Fitting a minibinder to a Serratia RHS protein

The surface this binder covers includes a lysine-rich helix, a loop bearing tryptophan and asparagine, and a short helix near the end of the chain. It belongs to an RHS repeat-associated core domain-containing protein from Serratia, and the sequence may be just one domain. All structures and changes in binding here are computed, and none has been checked by measurement.

Target sequence: MGCYLTPDPIGLAGGENPYAYVKNPLAWIDPLGLVPCPFKFSNNFETKLKKHAQDIYETSRKLGVPVAKGDKEGMKNFILSIVNDGSNLANPKFPWNTIESTSAYVKGKAVVLVNNSTNEILTFLHKDRISSFLQEAIK

Starting binder, 91 residues: LKEIIKILREIIKILREAFATIENISDNIYENMPIEEAEAKDYDEGSELGKIKKILRDLEKIKNILTDIIFILAPILEKYEEEEEEEEENQ

This is the structural model for those sequences.
Amino acid sequence: MGCYLTPDPIGLAGGENPYAYVKNPLAWIDPLGLVPCPFKFSNNFETKLKKHAQDIYETSRKLGVPVAKGDKEGMKNFILSIVNDGSNLANPKFPWNTIESTSAYVKGKAVVLVNNSTNEILTFLHKDRISSFLQEAIK
Amino acid sequence: LKEIIKILREIIKILREAFATIENISDNIYENMPIEEAEAKDYDEGSELGKIKKILRDLEKIKNILTDIIFILAPILEKYEEEEEEEEENQ
């Protein structure tokens, strides 16, 4: 299952300020009508899936969309469903302890980190299992 | 004031390097772990898997400690950097 383009990359109703109608700011980078690059998983993300599998199962189950044990495509689809909904963007400058500019997308207890420069999905976190300072950074 | 800024920058840099090192150690352990063990939540804590899982939990605790220290220091550094800029602008 691959990534897909955002549902409304050209949703400029009435020709007004597009920033007021779109939660994904990358959708506005290309005024020539090309859609923004889809989110993609970083290299070797399967290690991150193994590392965070229990968090993925727990958070997806609590959201009513349980991911079956061992279902790597289900895990990826769950993560993509979070980042592809721009209303889940909680902090576009999340202070992750790496150098790269990072966005945090949050749904329920699920936290997905994205590299802003590459649109790569970096990792998955459980909201209650990160430091209290990082919890504050998600609002 | 410039010396304090330099020291804080270096300390935060070292803490971030430690965080990245621990992240890499954790990833390497999971990379070499069979998926059945990585996903297991019912295991004997005295077993080989149980001991590895304890190490992984302790690594997560250390990462959180490093993050908390960085978050205490980073606003202090930002405040001093702003004060230095204001003093230079008022010259």
């Amino acid at each position: 299952m691959g990534c897909y383009l955002t549902p409304d990359p050209i949703g400029l109703a009435g020709g007004e300020n597009p920033y007021a109608y779109v939660k994904n700011p990358l959708a506005w980078i290309d005024p020539l009508g090309l859609v923004p690059c889809p989110f993609k998983f970083s290299n070797n993300f399967e290690t991150k899936l193994k590392k965070h599998a229990q968090d993925i199962y727990e958070t997806s189950r609590k959201l009513g969309v349980p991911v079956a044990k061992g279902d790597k495509e289900g895990m990826k689809n769950f993560i993509l469903s979070i980042v592809n909904d721009g209303s889940n963007l909680a902090n576009p400058k999340f202070p992750w302890n790496t150098i790269e500019s990072t966005s945090a997308y949050v749904k329920g207890k699920a936290v997905v980190l994205v590299n802003n420069s590459t649109n790569e999905i970096l990792t998955f976190l459980h909201k209650d299992r990160i430091s209290s300072f990082l919890q504050e950074a998600i609002k | 004031l410039k010396e304090i800024i330099k020291i804080l920058r270096e300390i935060i840099k070292i803490l971030r390097e430690a965080f990245a090192t621990i992240e890499n150690i954790s990833d390497n352990i999971y990379e070499n772990m069979p998926i059945e063990e990585a996903e297991a939540k019912d295991y004997d804590e005295g077993s080989e898997l149980g001991k590895i899982k304890k190490i992984l939990r302790d690594l997560e605790k250390i990462k959180n400690i490093l993050t908390d220290i960085i978050f205490i220091l980073a606003p202090i550094l930002e405040k001093y950097e702003e004060e230095e800029e204001e003093e230079e602008e008022n010259q």

Every swap is made in the binder. Each design is built from, and compared with, the best one so far, called the incumbent.

Design 1. Q: The binder's A38, in helix 2, rests against the target's K50. What happens to binding with A38→E? A: Predicted binding decreases, and the start remains the incumbent. Glutamate lies against K50 without forming a salt bridge, while the binder's I35 loses K50 and its E39 loses the target's A53. The longer side chain may unsettle its neighbours.

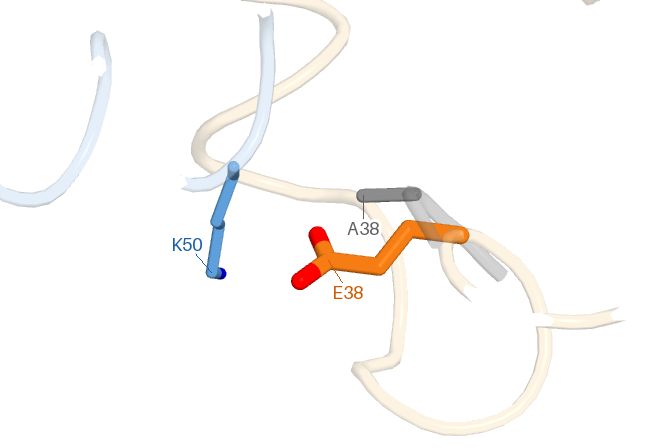
A38→E beside the target's K50, with the old side chain gray, the new one orange and target residues blue, as in all the close-ups. Dashes in these pictures mark polar contacts in a single prediction; a bond that most other predictions lack is treated as absent in the text.

Design 2. Q: I35, also in helix 2, leans on the target's K50. What does I35→W do to target engagement? A: Engagement is predicted to be stronger, and W35 is carried forward. Tryptophan keeps K50 and adds the target's E46, L49, K72 and M75, though the binder's E39 loses the target's A53. The broad ring probably covers nonpolar surface, lysine stems included, that isoleucine cannot reach.

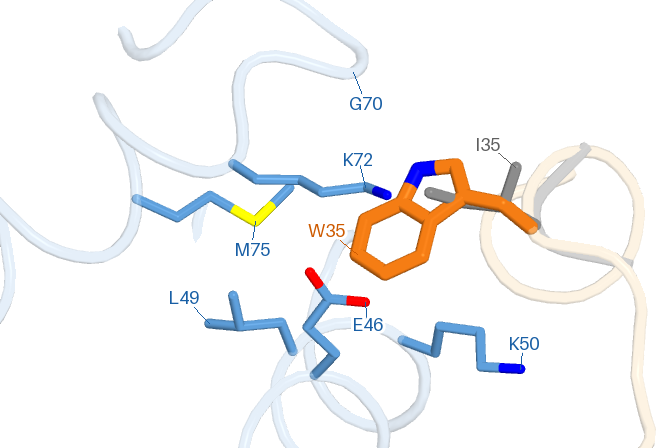
I35→W with the target's E46, L49, K50, G70, K72 and M75.

Design 3. Q: A38 still sits against the target's K50. Is the A38→L version a better binder than the incumbent? A: No, it is predicted to be poorer. Leucine meets only K50, the binder's S26 and E39 lose hydrogen bonds to the target's K51 and Q54, and the binder's K41 nears the like charge of the target's K69. With both glutamate and leucine losing here, space seems tight.

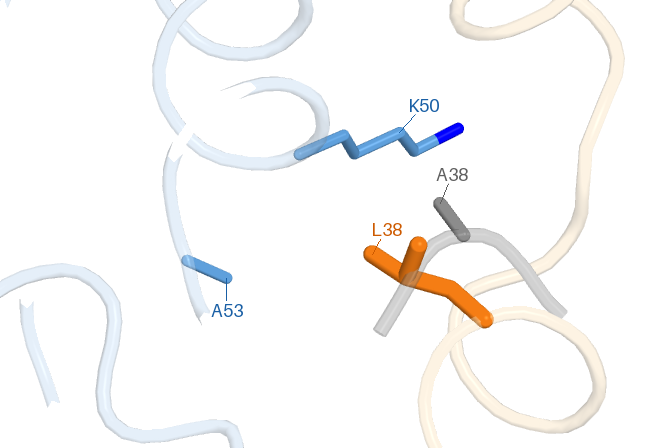
A38→L with the target's K50 and A53.

Design 4. Q: R16, in helix 1, only grazes the target's N97. How does binding respond to R16→N? A: Predicted binding falls sharply. Asparagine grazes N97 too, but the binder settles differently: its F19 leaves the target's W96, and its T67 loses a hydrogen bond to the target's N97. Arginine's own faint contact does not explain so large an effect.

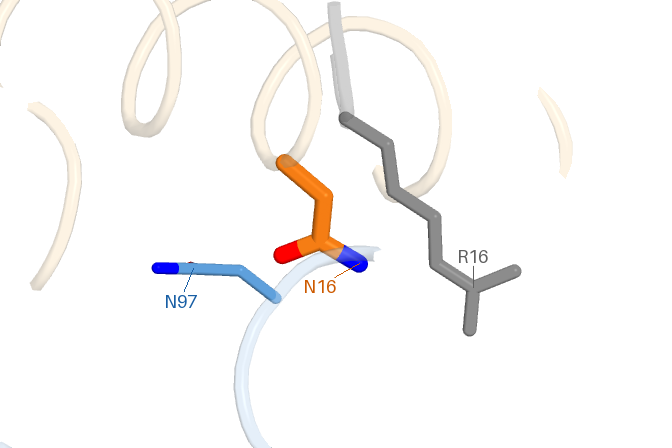
R16→N beside the target's N97.

Design 5. Q: E39, in helix 2, has a backbone hydrogen bond with the target's Q54, and both lies against and hydrogen-bonds to the target's Y57. What follows for engagement from E39→D? A: Probably no change, by the prediction, so E39 stays. Aspartate keeps these contacts and also touches the target's K69. The shorter acid apparently does the same job.

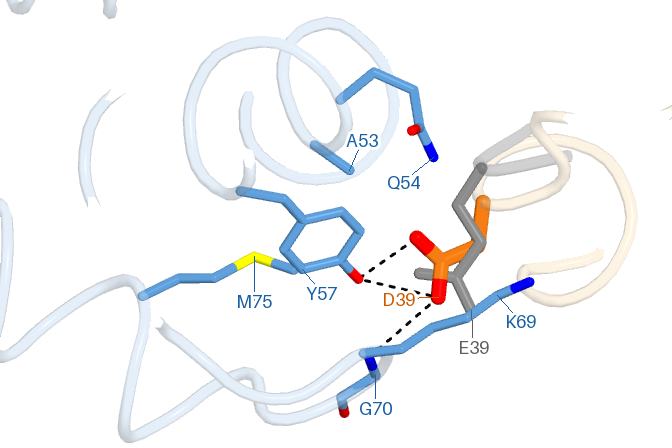
E39→D with the target's A53, Q54, Y57, K69, G70 and M75.

Design 6. Q: S26, in helix 1, hydrogen-bonds to the target's K51. T67, in helix 3, hydrogen-bonds to the target's N97 and touches its S131 and L134. Do S26→Y and T67→L together beat the incumbent? A: No, the predicted binding is much poorer. Tyrosine merely rests on K51, and leucine only brushes N97 and L134. Trading small hydrogen-bonding side chains for bulk may be the cost, but neither swap can be singled out.

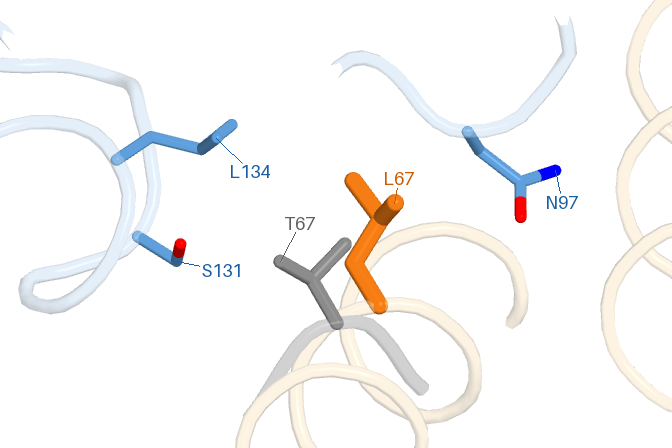
T67→L with the target's N97, S131 and L134.

Design 7. Q: In the loop after helix 2, A40 has no lasting hold on the target, and K41 touches the target's Q54. What happens with A40→D and K41→E? A: Predicted binding stays put, and neither is kept. D40 makes a backbone hydrogen bond with Q54, while E41 touches the target's Q54, Y57 and K69 and forms a salt bridge with its R61. The binder's E39 and T67 lose hydrogen bonds, which may offset the gains.

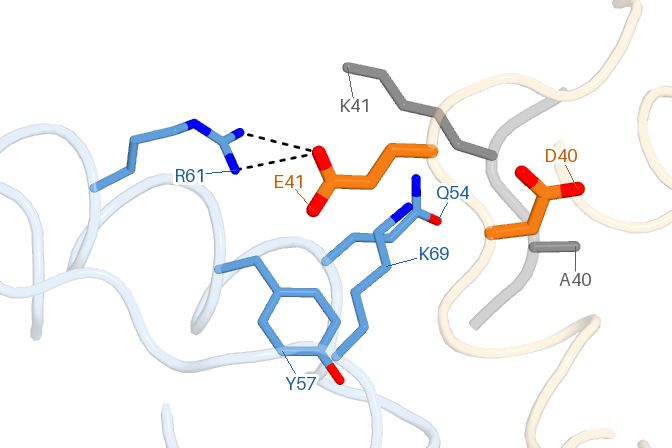
K41→E and A40→D with the target's Q54, Y57, R61 and K69.

Design 8. Q: S26 hydrogen-bonds to the target's K51, while A74, in helix 3, makes no regular contact. What do S26→E and A74→L mean for engagement? A: It is expected to stay about level, so the incumbent stands. E26 forms a salt bridge with K51, and L74 remains out of contact. One polar link to the lysine seems to substitute for another.

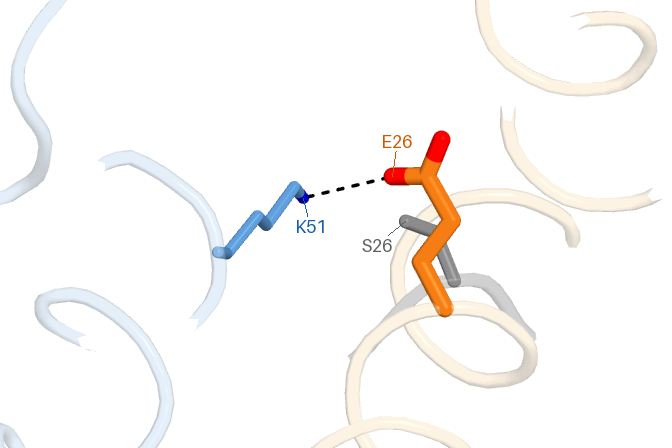
S26→E beside the target's K51.

Design 9. Q: K41 touches the target's Q54, and F71, in helix 3, nestles against the target's P95, F133 and L134. Does pairing K41→E with F71→Y give a better binder? A: No, the two designs are predicted to be on par, and both swaps are dropped. E41 again pairs with the target's R61, and the binder's E39 again loses its bond with Q54. Tyrosine keeps P95 and F133 but not L134, suggesting this nonpolar patch tolerates either ring.

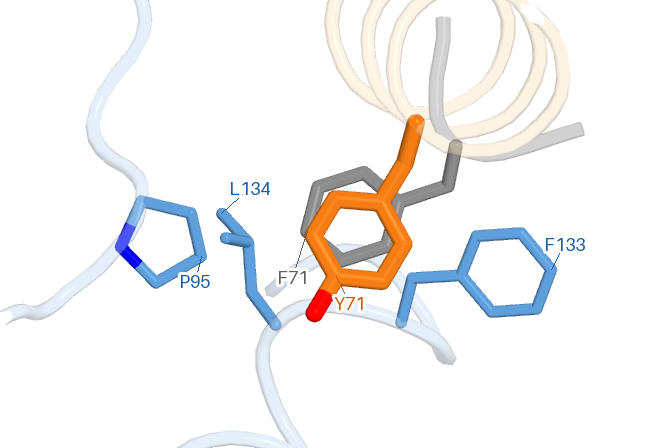
F71→Y with the target's P95, F133 and L134.

Design 10. Q: F19, in helix 1, lies against the target's W96 and N97. Where does F19→E take binding? A: Steeply down, in the prediction. Glutamate finds no stable partner, the binder's E23 loses its salt bridge with the target's K48, and the binder's T67 loses its bond to N97. An unpaired charge probably suits this uncharged stretch of loop poorly.

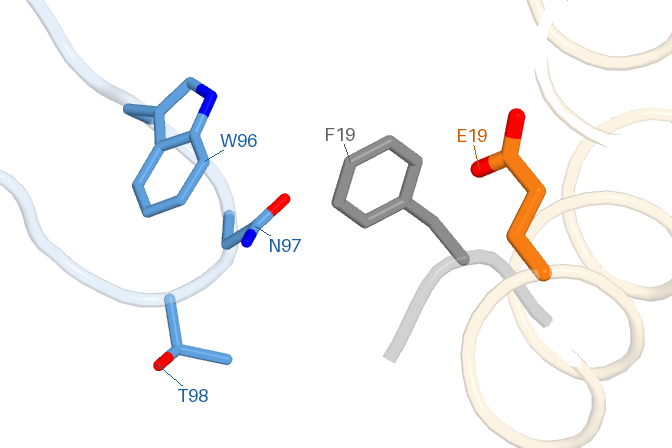
F19→E with the target's W96, N97 and T98.

Design 11. Q: Y30, in helix 1, lies along the target's K50 and K51, with a backbone hydrogen bond to K50. The binder's K63, in helix 3, sits near the like charge of K51. How do Y30→F and K63→I affect engagement? A: It is predicted to be far weaker. F30 keeps tyrosine's contacts and I63 touches the target's N97, but the binder's T67 loses the target's N97, S131 and L134. Helix 3 may be less well seated, though which swap is responsible is unclear.

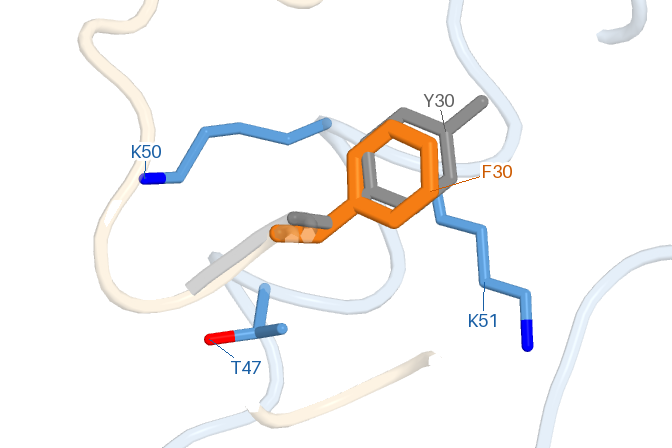
Y30→F with the target's T47, K50 and K51.

Design 12. Q: E39 bonds with the target's Q54 and Y57, and D68, in helix 3, touches the target's F133. Is the version with E39→K and D68→I an improvement? A: No, it is a poorer binder in the model. K39 gives up both partners and lies against the target's K69, I68 loses contact, and the binder's T67 leaves the target's S131. The lost hydrogen bonds may matter, as may the change at 68.

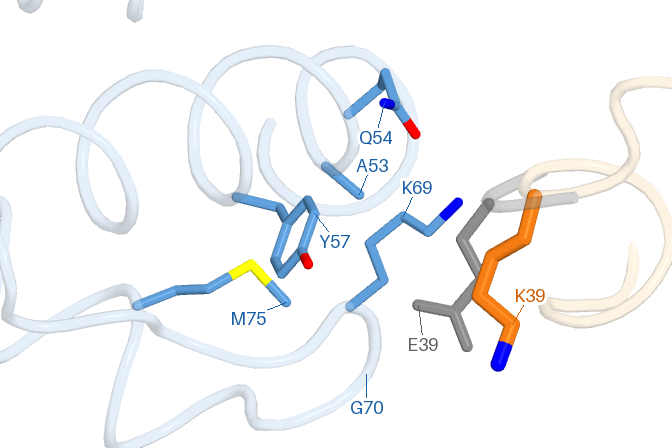
E39→K with the target's A53, Q54, Y57, K69, G70 and M75.

Design 13. Q: Take the same acids, E39 by the target's Q54 and Y57 and D68 by its F133. What happens with E39→S and D68→L? A: Predicted binding decreases. Serine only skims the target's A53, Q54 and Y57, and leucine keeps no hold on F133. Since aspartate serves at 39, an acid may be preferred there, but the accompanying swaps at 68 leave that unproven.

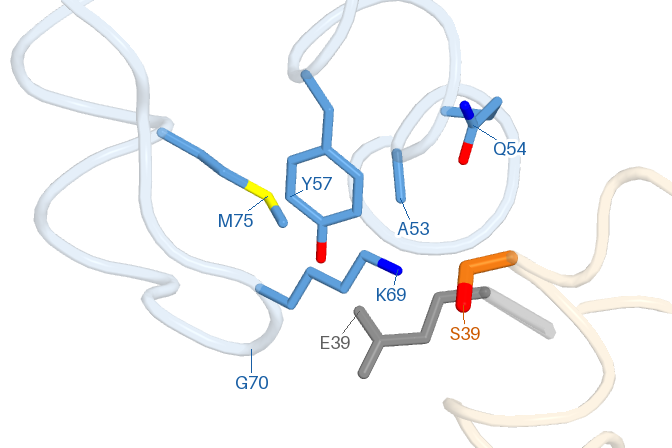
E39→S with the target's A53, Q54, Y57, K69, G70 and M75.

Design 14. Q: E23, in helix 1, forms salt bridges with the target's K48 and K51, and D68 touches its F133. What is the consequence of E23→R with D68→S? A: Much weaker engagement is predicted. R23 lies against the target's W96, the binder's F19 loses that tryptophan, and S68 loses contact. The binder's R16 gains a salt bridge with the target's E100. Reversing a charge beside lysines is a plausible cause of the drop, though it is not tested alone.

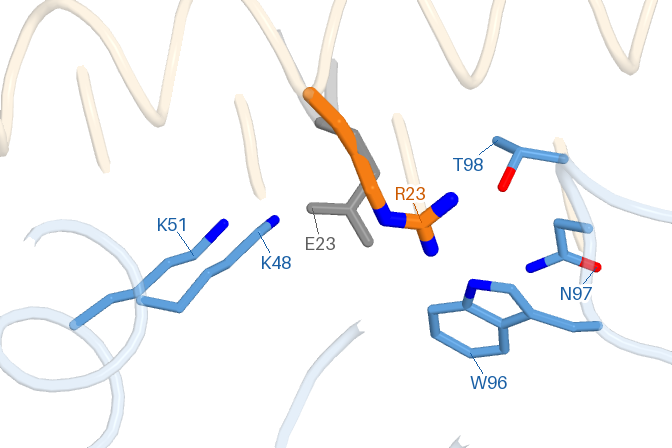
E23→R with the target's K48, K51, W96, N97 and T98.

Design 15. Q: F19 rests on the target's W96 and N97, and K41 on its Q54. Do F19→E and K41→F outdo the incumbent? A: No, they give a far poorer predicted binder. E19 hardly reaches N97, F41 finds no partner, and the binder moves on the target. The links lost in design 10 go again, and that design suggests glutamate at 19 is enough to account for the drop.

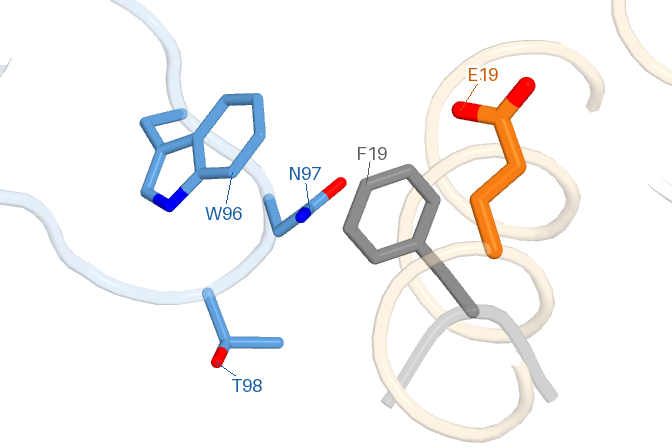
F19→E with the target's W96, N97 and T98.

Design 16. Q: F19 lies on the target's W96 and N97, and the binder's K63 is near the target's positive K51. What happens to binding with F19→S and K63→H? A: Predicted binding increases greatly, and both swaps join W35 in the incumbent. S19 and H63 each hydrogen-bond to N97, H63 lies against W96, and the binder's R16 now bonds to the backbone of the target's N97 and T98. This comes despite the binder's E23 losing its bridge to K51 and its T67 losing the bond to N97. Compact, neutral polar groups may suit this loop, and the like-charge pairing is gone, but the credit belongs to the pair.

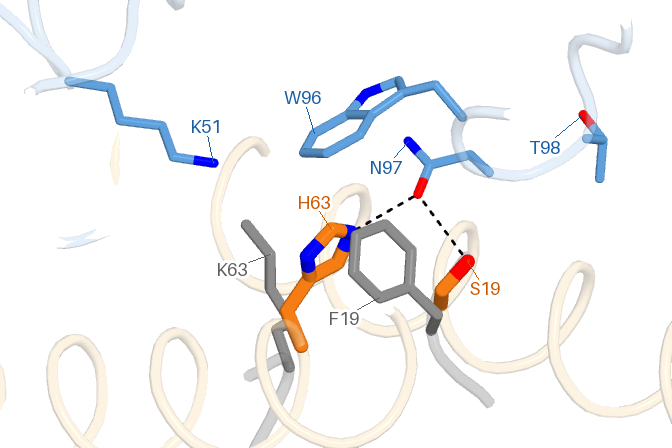
F19→S and K63→H with the target's K51, W96, N97 and T98.

Design 17. Q: E17, in helix 1, just brushes the target's T98. What does E17→Y do to engagement? A: The prediction shows essentially no change, so E17 stays. Tyrosine also only brushes T98, which suggests the position lies at the rim of the interface.

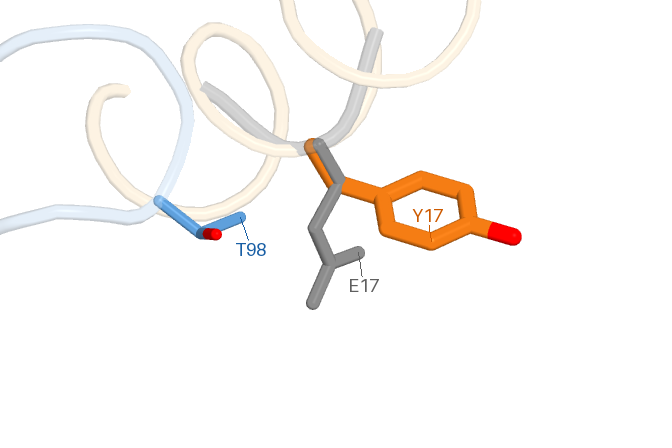
E17→Y beside the target's T98.

Design 18. Q: I70, in helix 3, makes glancing contact with the target's P95. Is the I70→Q version better than the incumbent? A: No, they are predicted to be on par, and I70 stays. Glutamine has no lasting contact, and the binder's S19 and R16 lose hydrogen bonds to the target's N97 and T98. The contacts do not explain why those losses cost so little.

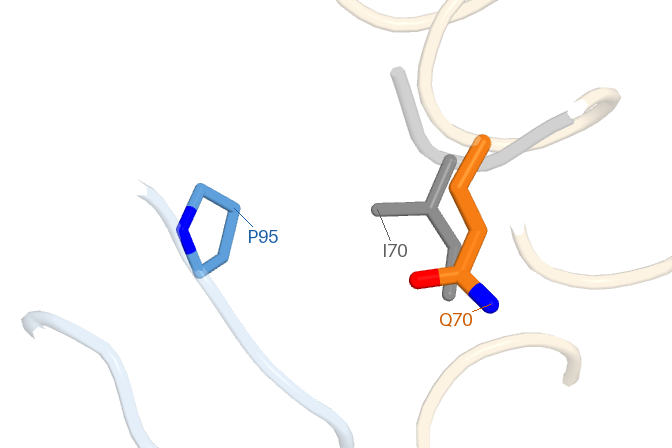
I70→Q beside the target's P95.

The best overall is design 16, carrying I35→W, F19→S and K63→H. It is predicted to bind far better than the start, with a confidently modelled interface.

Final binder: LKEIIKILREIIKILREASATIENISDNIYENMPWEEAEAKDYDEGSELGKIKKILRDLEKIHNILTDIIFILAPILEKYEEEEEEEEENQ

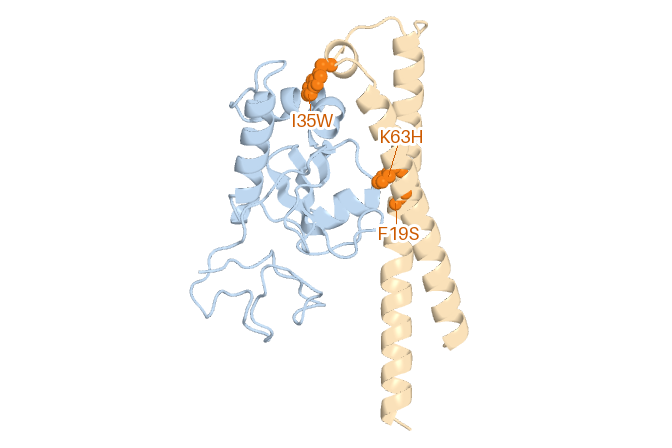
The whole final complex, with the target pale blue, the binder pale orange and the side chains that differ from the start as orange spheres.

What does this target want? Along its lysine-rich helix, the predictions favor tryptophan at binder position 35, covering the target's L49, K50, K72 and M75, and a small residue at 38. The binder's acidic E23 and D27 pair with the target's K48, and D27 also with K51. Serine or glutamate serves at 26, and either acid at 39, facing the target's Y57.

At the target's W96 and N97, they favor serine at 19 together with histidine at 63. They also favor keeping the binder's R16, which in the final model bonds to the loop's backbone and pairs with the target's E100. Further along, an aromatic ring at 71 meets the target's F133, while the binder's N64, T67 and D68 gather around the target's S131.

The predictions argue against glutamate or leucine at 38, glutamate at 19 and asparagine at 16. With less certainty, because these swaps come in pairs, they discourage S26→Y with T67→L, Y30→F with K63→I, and removing the acids at 23, 39 and 68. The swaps tried at 17, 40, 70 and 74, and the extra salt bridge from 41, bring no predicted gain.